Target, Flagella cluster protein (possibly one domain of it): MATLDIDPRFDVHEYRSSLKLLRQDDASMTLSNREELACPACDRQFDRLFVSEEPEVTFASAPSGPICIARTDEQVLVLTHESPA
Parent nanobody (VHH), as it stood at the start: QVQLAETGGGLVQPGGARTLSCAASESNSPIVAMGWYRQAPGKPRELVAEIWIGGRAKYGDSLKGRFTISRDNAANTVNLQMNNLAPEDTALYYCNAFVWDDDDNYDYWGQGTQVTVSS

In silico complex, binder last:
Amino acid sequence: MATLDIDPRFDVHEYRSSLKLLRQDDASMTLSNREELACPACDRQFDRLFVSEEPEVTFASAPSGPICIARTDEQVLVLTHESPA
Amino acid sequence: QVQLAETGGGLVQPGGARTLSCAASESNSPIVAMGWYRQAPGKPRELVAEIWIGGRAKYGDSLKGRFTISRDNAANTVNLQMNNLAPEDTALYYCNAFVWDDDDNYDYWGQGTQVTVSS
């Protein structure tokens, strides 16, 4: 089980066949984990990855399941996990 | 199925410049990434540049900032501006398009356009 590599930065080009693009704008992307990639923060499989190059990130609502946050010098990453039923 | 048409190859003198262009046919699913790969005689194919639909670009390690990729999403066209060309840039340059279609992903390739750098 491979862990998403974010050191020194997350590079979407290395994950194009593993992460499906769901949404994007100039400074952010939302991607779906289509393989069994592990979260760099908790080592469990994540569901979606949100990546932002902006210094502040806000959300109108929280996901229903656990979330992990990671950051690099230039990126904030939010990884969601499935909720237990 | 995506069909790719490359243009812009040819003979160029060292230090010169050239723009490669590639147009993709219509696709039912968004073309997530387009790019250029190259293959010199006796060498494996290598990444030159890739650009995502949102404008994020990656370049091959050996290019040292001499090449610039750009993309027109409305026209499904990708361009590669090549500057300060050297003999080691001589290769067959392939356009690539990458697509997610539901749960599957696909790479499509052009036939290639030759760039030859010689005095």

Residues are numbered sequentially along each chain, not by an antibody scheme. The structures and the effects on binding described here all came from computation. They are reasonable guesses, and nothing was measured.

The modelled site ran along one helix of the target (Val12, His13, Glu14, Arg16, Ser17), across neighbouring strands (Leu19, Lys20, Leu21, Gln24, Met29, Leu31) and onto loop residues Asp11, Arg34 and Glu53. It mixed greasy patches with charges of both signs. The binder approached it with CDR2 and CDR3. In CDR2, Glu50 paired with target Arg16, Trp52 covered a largely nonpolar patch, Arg56 paired with Glu53, and Lys58 paired with Asp11 and Glu14. In CDR3, Asn96, Phe98, Trp100, Asn105 and Asp107 gathered around Arg16 and Ser17, while Asp103 paired with Arg34.

Each mutant below carried one mutation and was compared with the parent sequence of the moment. A mutant became the new parent sequence only where the text says so.

## Mutant 1: p.Glu50Tyr

The effect of p.Glu50Tyr on binding was predicted to be strongly detrimental, and the parent sequence was kept. Glu50, in CDR2, had formed a hydrogen bond to target His13 and a salt bridge with target Arg16, whose side chain it also lay against. The model gave no reliable placement for the mutant, so no new contacts can be described. Size may be part of the reason: tyrosine is considerably bulkier than glutamate, and this spot sat between two large target side chains. The mutation also removed a negative charge facing an arginine, and this mutant alone cannot separate the two effects.

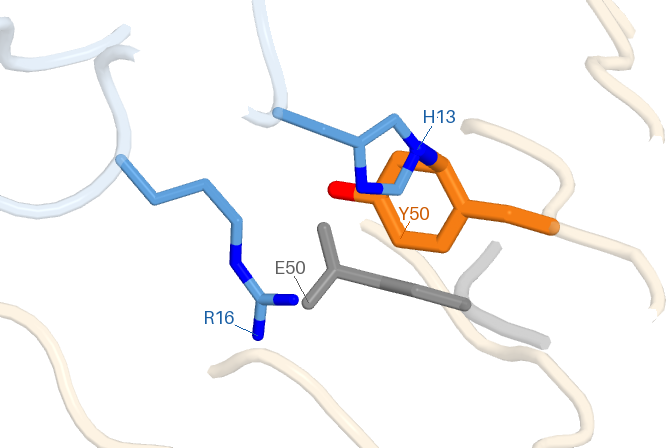
Close-up of p.Glu50Tyr, with the old glutamate in gray, the new tyrosine in orange and target residues His13 and Arg16 in blue. The close-ups each come from a single predicted structure, whose polar contacts are dashed; the text counts only contacts that most of the models share.

## Mutant 2: p.Phe98Glu

Swapping in p.Phe98Glu was predicted to leave the nanobody a much weaker binder of the target, so the parent sequence did not change. Phe98, in CDR3, had rested against target Arg16 and Ser17. Once again the model could not settle on a trustworthy arrangement, which leaves the fate of those contacts unknown. On paper, a glutamate near an arginine looks attractive because the charges are opposite. The likely cost was the flat aromatic surface of phenylalanine, which glutamate does not have.

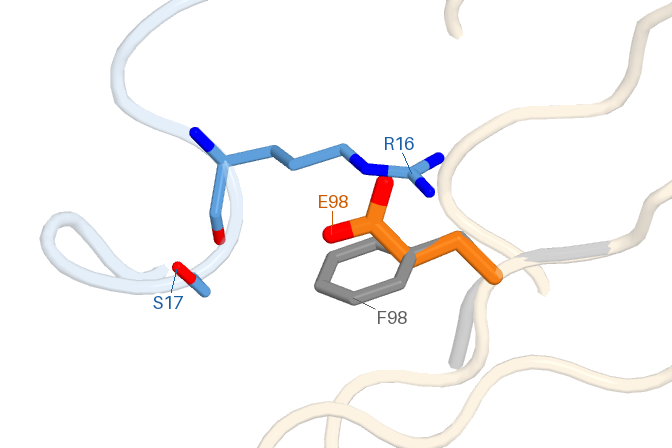
Close-up of p.Phe98Glu, the mutant laid onto the earlier design's pose, with target residues Arg16 and Ser17 drawn.

## Mutant 3: p.Ala57Thr

p.Ala57Thr on this binder: predicted to bind the target about as tightly as the parent sequence, which was retained. Ala57 sat in CDR2 at the margin of the interface, with only a glancing contact to target His13. Threonine made the same slight contact. Elsewhere, Trp52 of the binder no longer reached target Leu31, with no evident predicted penalty. Threonine is only modestly larger than alanine, and a small change at a marginal position would be expected to matter little.

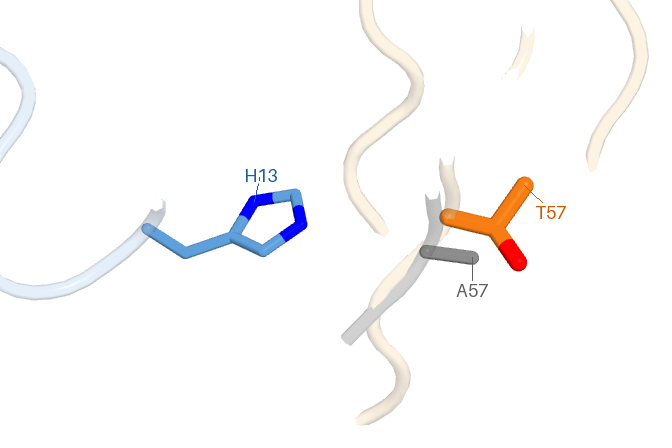
Close-up of p.Ala57Thr, with target residue His13 drawn.

## Mutant 4: p.Phe98Arg

With p.Phe98Arg in place, the binder was predicted to underperform the parent sequence by a wide margin, and the mutation was dropped. The starting point was the same CDR3 phenylalanine, in contact with target Arg16 and Ser17. The model offered no dependable pose for this mutant either. Arginine brings a positive charge towards the positive charge of Arg16, which should be unfavorable. It shares with glutamate at this position the loss of the aromatic ring, and that loss is the simplest inference covering both.

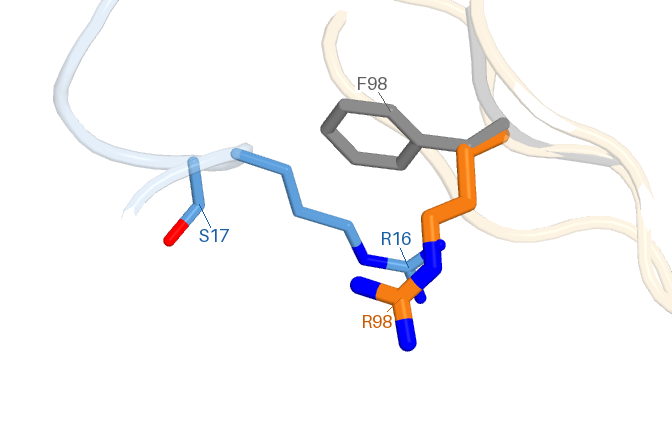
Close-up of p.Phe98Arg, the mutant laid onto the earlier design's pose, with target residues Arg16 and Ser17 drawn.

## Mutant 5: p.Asp102Glu

The effect of p.Asp102Glu on binding was predicted to be neutral, and the parent sequence stayed as it was. Asp102, in CDR3, met the target through its backbone, which formed a hydrogen bond to Lys20. Glu102 kept that bond. The result makes sense if the backbone did most of the work here, since lengthening the side chain by one carbon while keeping its negative charge would then change little.

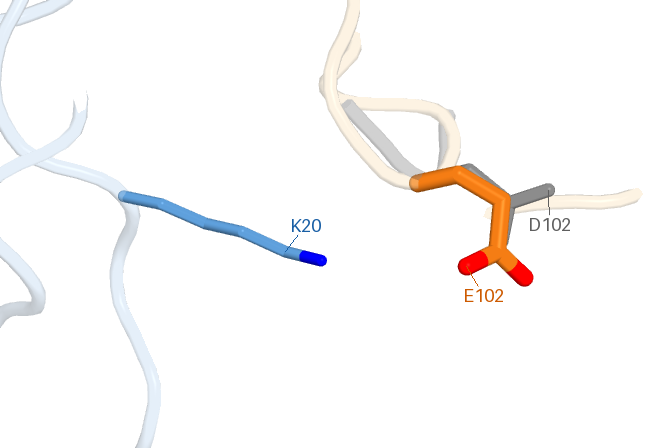
Close-up of p.Asp102Glu, with target residue Lys20 drawn.

## Mutant 6: p.Trp100Gln

Swapping in p.Trp100Gln was predicted to leave the nanobody a far stronger binder of the target, and this mutant became the new parent sequence. Trp100, in CDR3, had formed a hydrogen bond to the backbone of target Arg16 and lain against Ser17, Leu19, Lys20 and Arg34. Gln100 kept the bond to Arg16, added hydrogen bonds to the backbone of Leu19 and Leu21, and still touched Lys20.

The surroundings shifted too. Val32 now met Leu21, Ile53 met Gln24, and the backbone of Asp101 bonded to Arg34. In exchange, Trp52 lost its hydrogen bond to His13 and its contact with Leu31, and Phe98 lost Ser17. A plausible reading is that the small, polar glutamine side chain suited the target's exposed backbone better than a large aromatic one.

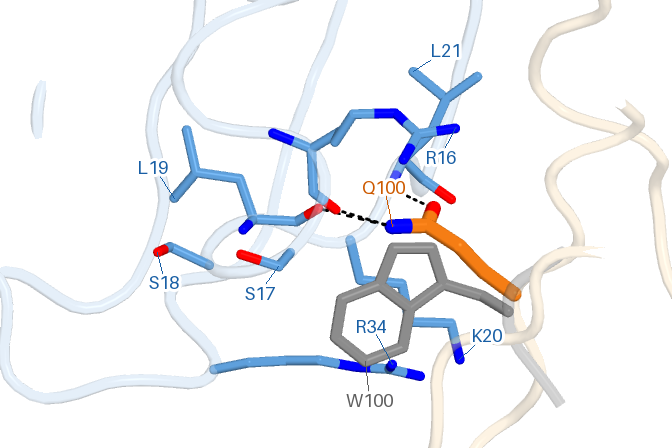
Close-up of p.Trp100Gln, with target residues Arg16, Ser17, Ser18, Leu19, Lys20, Leu21 and Arg34 drawn.

## Mutant 7: p.Ile53Val

p.Ile53Val on this binder: predicted to bind the target more loosely than the new parent sequence, so the isoleucine stayed. Ile53, in CDR2, lay against target Gln24. Val53 made only faint contact with Gln24 and Leu21. Valine is one carbon shorter than isoleucine, and the lost reach probably accounts for the thinner contact.

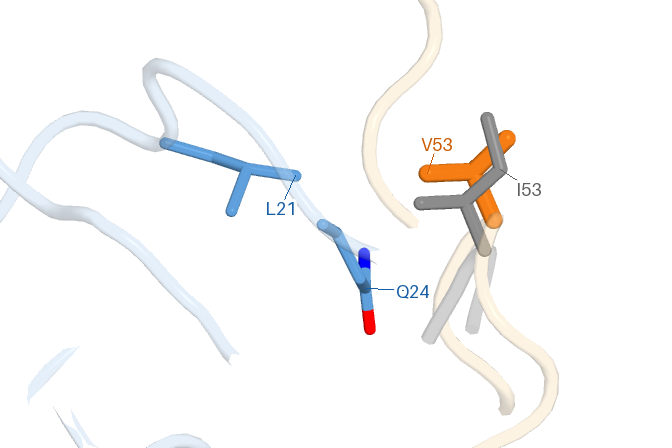
Close-up of p.Ile53Val, with target residues Leu21 and Gln24 drawn.

## Mutant 8: p.Asp104Gly

With p.Asp104Gly in place, the binder was predicted to match the parent sequence, which was not replaced. Asp104, in CDR3, reached target Arg34 through a backbone hydrogen bond, and Gly104 did the same. The neighbouring Asp102 lost a backbone hydrogen bond to Arg34. The side chain of Asp104 had made no modelled contact of its own, so removing it, charge included, plausibly cost little.

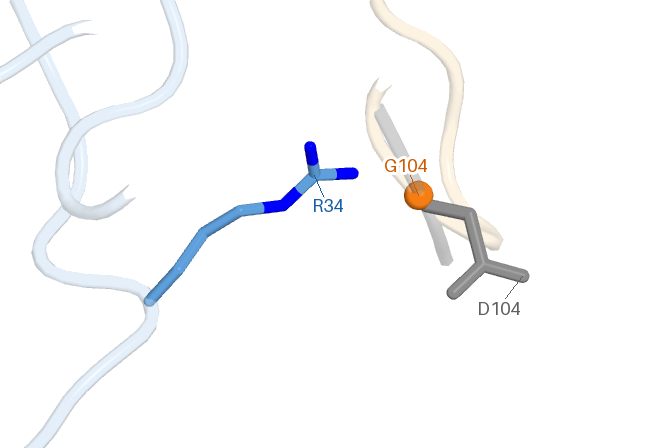
Close-up of p.Asp104Gly, with target residue Arg34 drawn.

## Mutant 9: p.Phe98Asp

The effect of p.Phe98Asp on binding was predicted to be strongly detrimental, and Phe98 was kept. In the current parent sequence, Phe98 lay against target Arg16. Asp98 still touched Arg16 and formed a salt bridge with it.

There were other gains: Gln100 met Leu21, the backbone of Asp103 bonded to Arg34, and Asn105 bonded to the backbone of Arg16. Against these, Trp52 lost His13, Arg56 lost Met29, and Gln100 lost its bond to the backbone of Arg16. The new salt bridge evidently did not make up for the missing aromatic surface in the prediction.

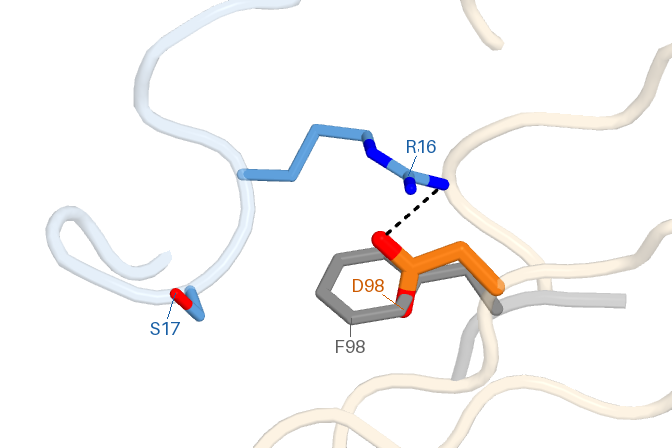
Close-up of p.Phe98Asp, with target residues Arg16 and Ser17 drawn.

## Mutant 10: p.Gly54Asp

Swapping in p.Gly54Asp was predicted to leave the nanobody a much weaker binder of the target, and the glycine was retained. Gly54, in CDR2, only brushed target Gln24. Asp54 made fuller contact with Gln24, and Trp52 gained a contact with Met29. Nothing was listed as lost, so the contacts do not explain the size of the predicted drop.

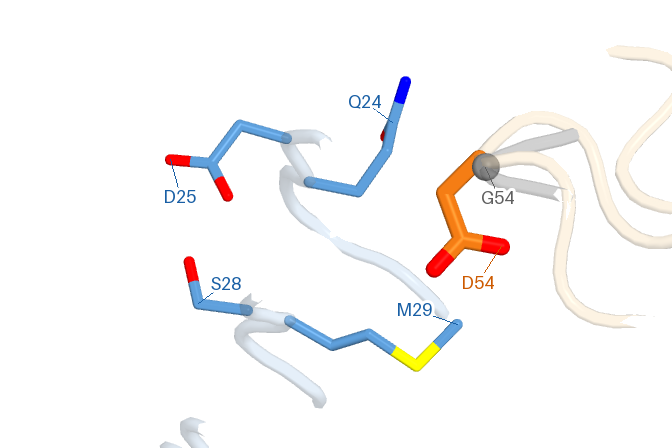
Close-up of p.Gly54Asp, with target residues Gln24, Asp25, Ser28 and Met29 drawn.

## Mutant 11: p.Val32Pro

p.Val32Pro on this binder: predicted to bind the target just like the parent sequence, which remained in place. Val32 was the only CDR1 residue in the modelled interface, where it lay against target Leu21. Pro32 hardly met Leu21, and Lys58 in CDR2 lost its salt bridge with Asp11. That neither loss registered suggests that the nonpolar contact from CDR1 was a minor part of the interface.

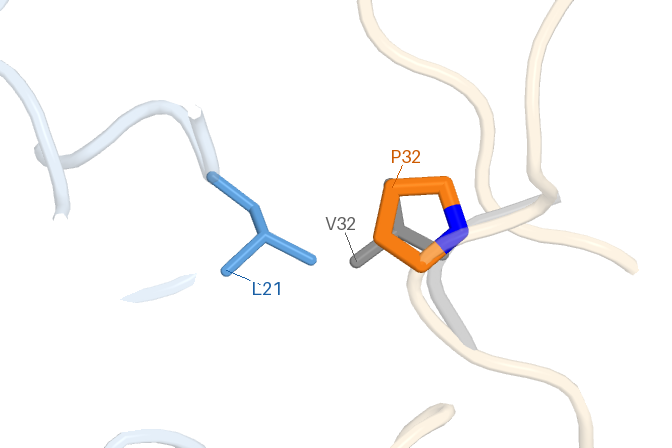
Close-up of p.Val32Pro, with target residue Leu21 drawn.

## Mutant 12: p.Gly54Pro

With p.Gly54Pro in place, the binder was predicted to underperform the parent sequence, and the mutation was not carried forward. The slight contact of Gly54 with target Gln24 gave way to an equally slight one between Pro54 and Asp26. Trp52 gained a hydrogen bond to His13 and a contact with Met29, so the contact list again fails to account for the loss. Proline, like aspartate here, puts a side chain where glycine had none, and the tip of CDR2 may have little room for one.

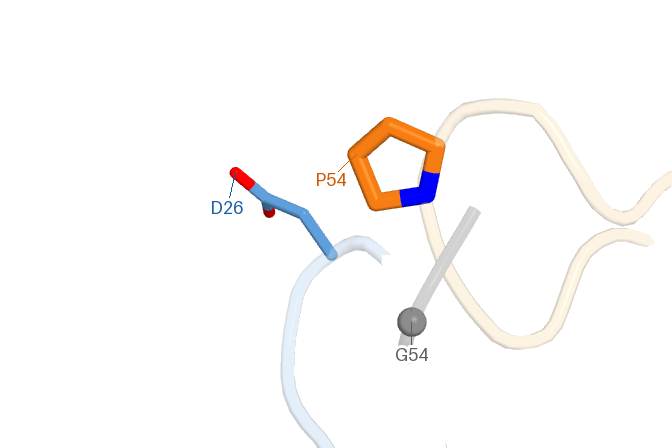
Close-up of p.Gly54Pro, the old binder laid onto the new pose, with target residue Asp26 drawn.

## Mutant 13: p.Arg56Gly

The effect of p.Arg56Gly on binding was predicted to be neutral, and the arginine stayed. Arg56, in CDR2, formed a salt bridge with target Glu53 and lay against Glu53 and Met29, but it also sat close to target Arg9, which carries the same charge. Gly56 gave all of this up and formed a backbone hydrogen bond to His13. Losing the attraction to Glu53 may have been offset by losing the repulsion from Arg9.

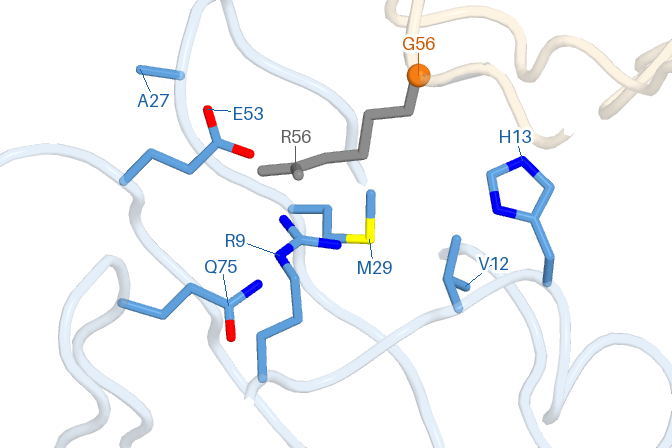
Close-up of p.Arg56Gly, with target residues Arg9, Val12, His13, Ala27, Met29, Glu53 and Gln75 drawn.

## Mutant 14: p.Asn96Trp

Swapping in p.Asn96Trp was predicted to leave the nanobody a weaker binder of the target, so the parent sequence held. Asn96, in CDR3, formed a hydrogen bond to target Arg16. Trp96 lay against Arg16 without that bond, and Asp107 lost its salt bridge with the same arginine. The bulk of tryptophan probably came at the expense of polar partners that suited a charged residue better.

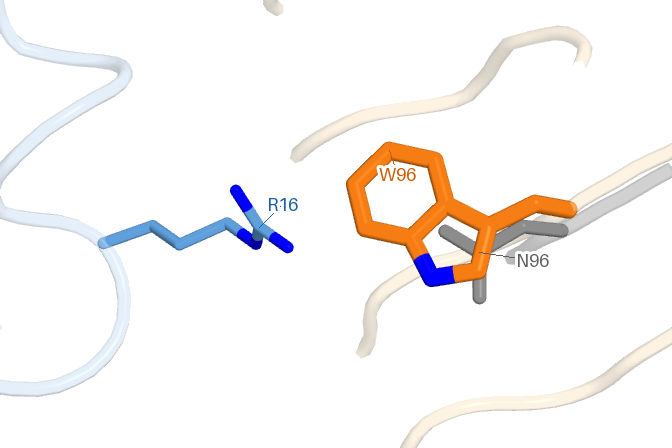
Close-up of p.Asn96Trp, with target residue Arg16 drawn.

## Mutant 15: p.Trp52Val

p.Trp52Val on this binder: predicted to bind the target far more loosely than the parent sequence, and Trp52 was kept. This CDR2 tryptophan had covered target Val12, His13, Arg16 and Leu21, a broader contact than any other binder residue made. The model found no convincing pose for the valine mutant. Valine is nonpolar too, but it is much too small to cover the same area, which is the likely problem.

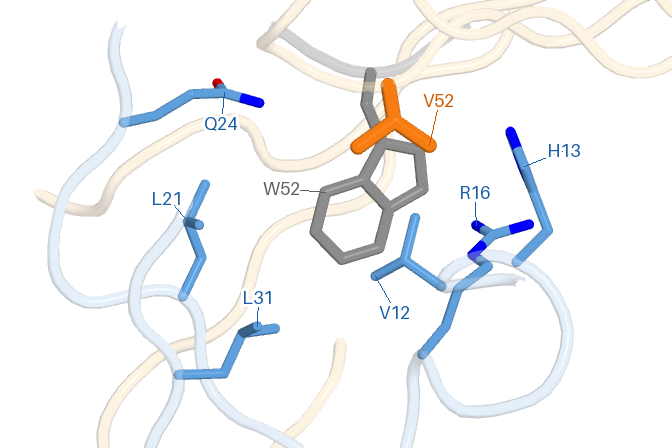
Close-up of p.Trp52Val, with target residues Val12, His13, Arg16, Leu21, Gln24 and Leu31 drawn.

## Mutant 16: p.Lys58Leu

With p.Lys58Leu in place, the binder was predicted to underperform the parent sequence, and the lysine was retained. Lys58, in CDR2, formed salt bridges with target Asp11 and Glu14 and lay against His13. Leu58 kept only the His13 contact. Tyr37 gained a hydrogen bond to Arg16, Leu47 met His13, and Trp52 exchanged His13 for Met29. These gains did not rescue the prediction, probably because leucine has no charge to offer two acidic residues.

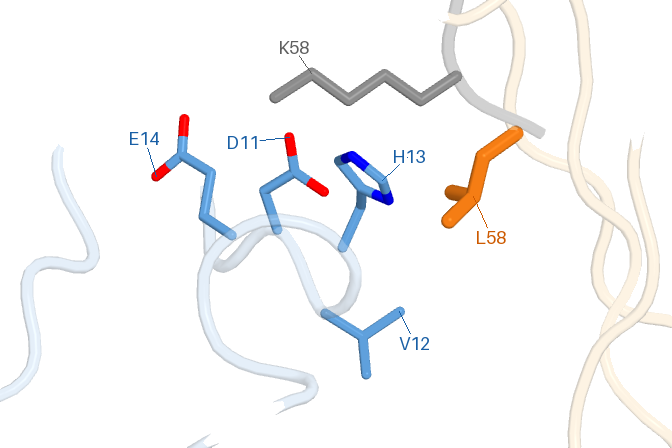
Close-up of p.Lys58Leu, with target residues Asp11, Val12, His13 and Glu14 drawn.

## Mutant 17: p.Phe98Glu, with Gln100 present

The effect of p.Phe98Glu on binding was again predicted to be strongly detrimental, now in the parent sequence carrying Gln100, and Phe98 stayed. This time the pose could be read. Glu98 touched target Arg16 and formed a salt bridge with it, where Phe98 had only lain against it. Gln100 lost its hydrogen bond to the backbone of Arg16, and Asn105 exchanged the backbone of Ser17 for that of Arg16. As with aspartate, pairing with Arg16 did not appear to compensate for the lost aromatic ring.

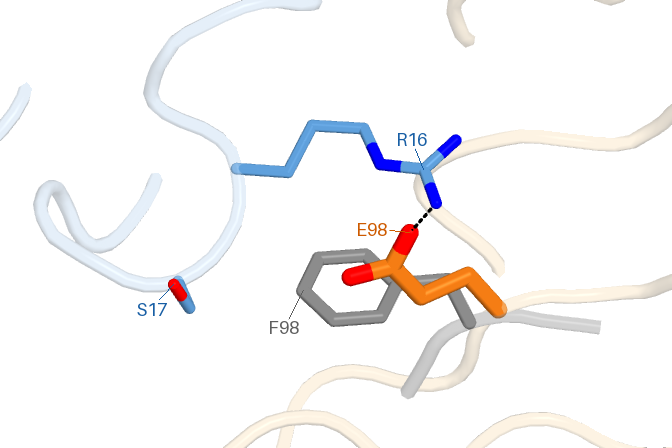
Close-up of p.Phe98Glu in the Gln100 background, with target residues Arg16 and Ser17 drawn.

## Mutant 18: p.Glu50Leu

Swapping in p.Glu50Leu was predicted to leave the nanobody a stronger binder of the target, and this mutant became the parent sequence. Glu50 had lain against target Arg16 and formed a salt bridge with it. Leu50 gave that up and settled against His13 instead. Trp52 gained a hydrogen bond to Gln24, while Arg56 lost Met29. Leucine is nonpolar and close to glutamate in size, so it may have fitted against His13 without the crowding suspected for tyrosine. Why the lost salt bridge did not count for more is unclear from the contacts.

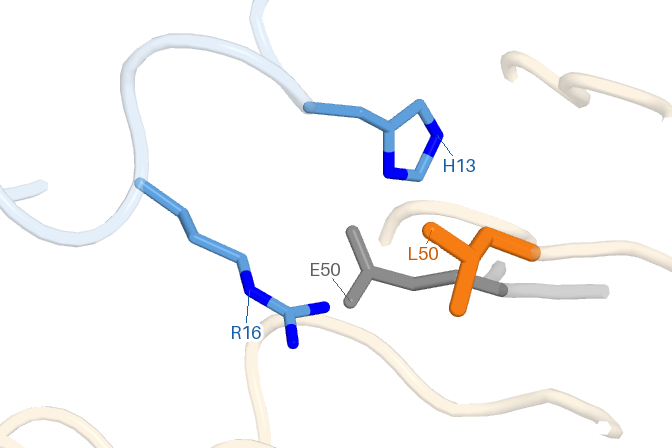
Close-up of p.Glu50Leu, with target residues His13 and Arg16 drawn.

## The final sequence

The best design overall carried two mutations, p.Trp100Gln and p.Glu50Leu, and was predicted to bind far more tightly than the starting nanobody. Its modelled interface was a confident one.

Final nanobody: QVQLAETGGGLVQPGGARTLSCAASESNSPIVAMGWYRQAPGKPRELVALIWIGGRAKYGDSLKGRFTISRDNAANTVNLQMNNLAPEDTALYYCNAFVQDDDDNYDYWGQGTQVTVSS

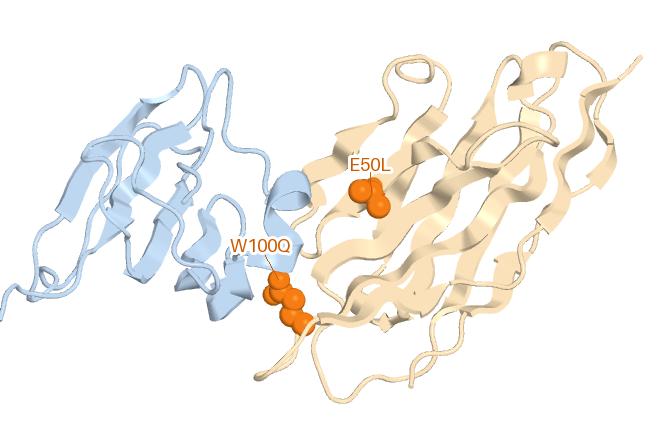
The whole final complex, with the target in pale blue, the binder in pale orange and the side chains that differ from the start as orange spheres.

## What this target wants from a binder

The predictions favor a broad aromatic residue at position 52, over the patch formed by Val12, His13, Arg16 and Leu21. They also favor an aromatic at 98, against Arg16. Aspartate, glutamate and arginine all fared far worse there, even when the acids paired with Arg16, so opposite charge alone is a poor guide at that position.

At position 100, a compact polar side chain that can bond to the target's backbone was strongly preferred to tryptophan. Position 50 favored a medium-sized nonpolar residue over glutamate, while tyrosine looked poor. Leucine was tried only alongside Gln100 and tyrosine only without it, so that comparison is indirect.

A positive charge at 58 suits Asp11 and Glu14, a polar residue at 96 suits Arg16, and the full length of isoleucine at 53 helps it reach Gln24. Position 54 is best left as glycine, since both replacements were predicted to weaken binding, for reasons the contacts do not show.

Positions 32, 56, 57, 102 and 104 tolerated the single changes tried, which makes them reasonable places to vary for other purposes. The things to avoid are charge in place of the aromatic at 98, bulk at 50, 96 or 100, and trimming the nonpolar side chains at 52 and 53.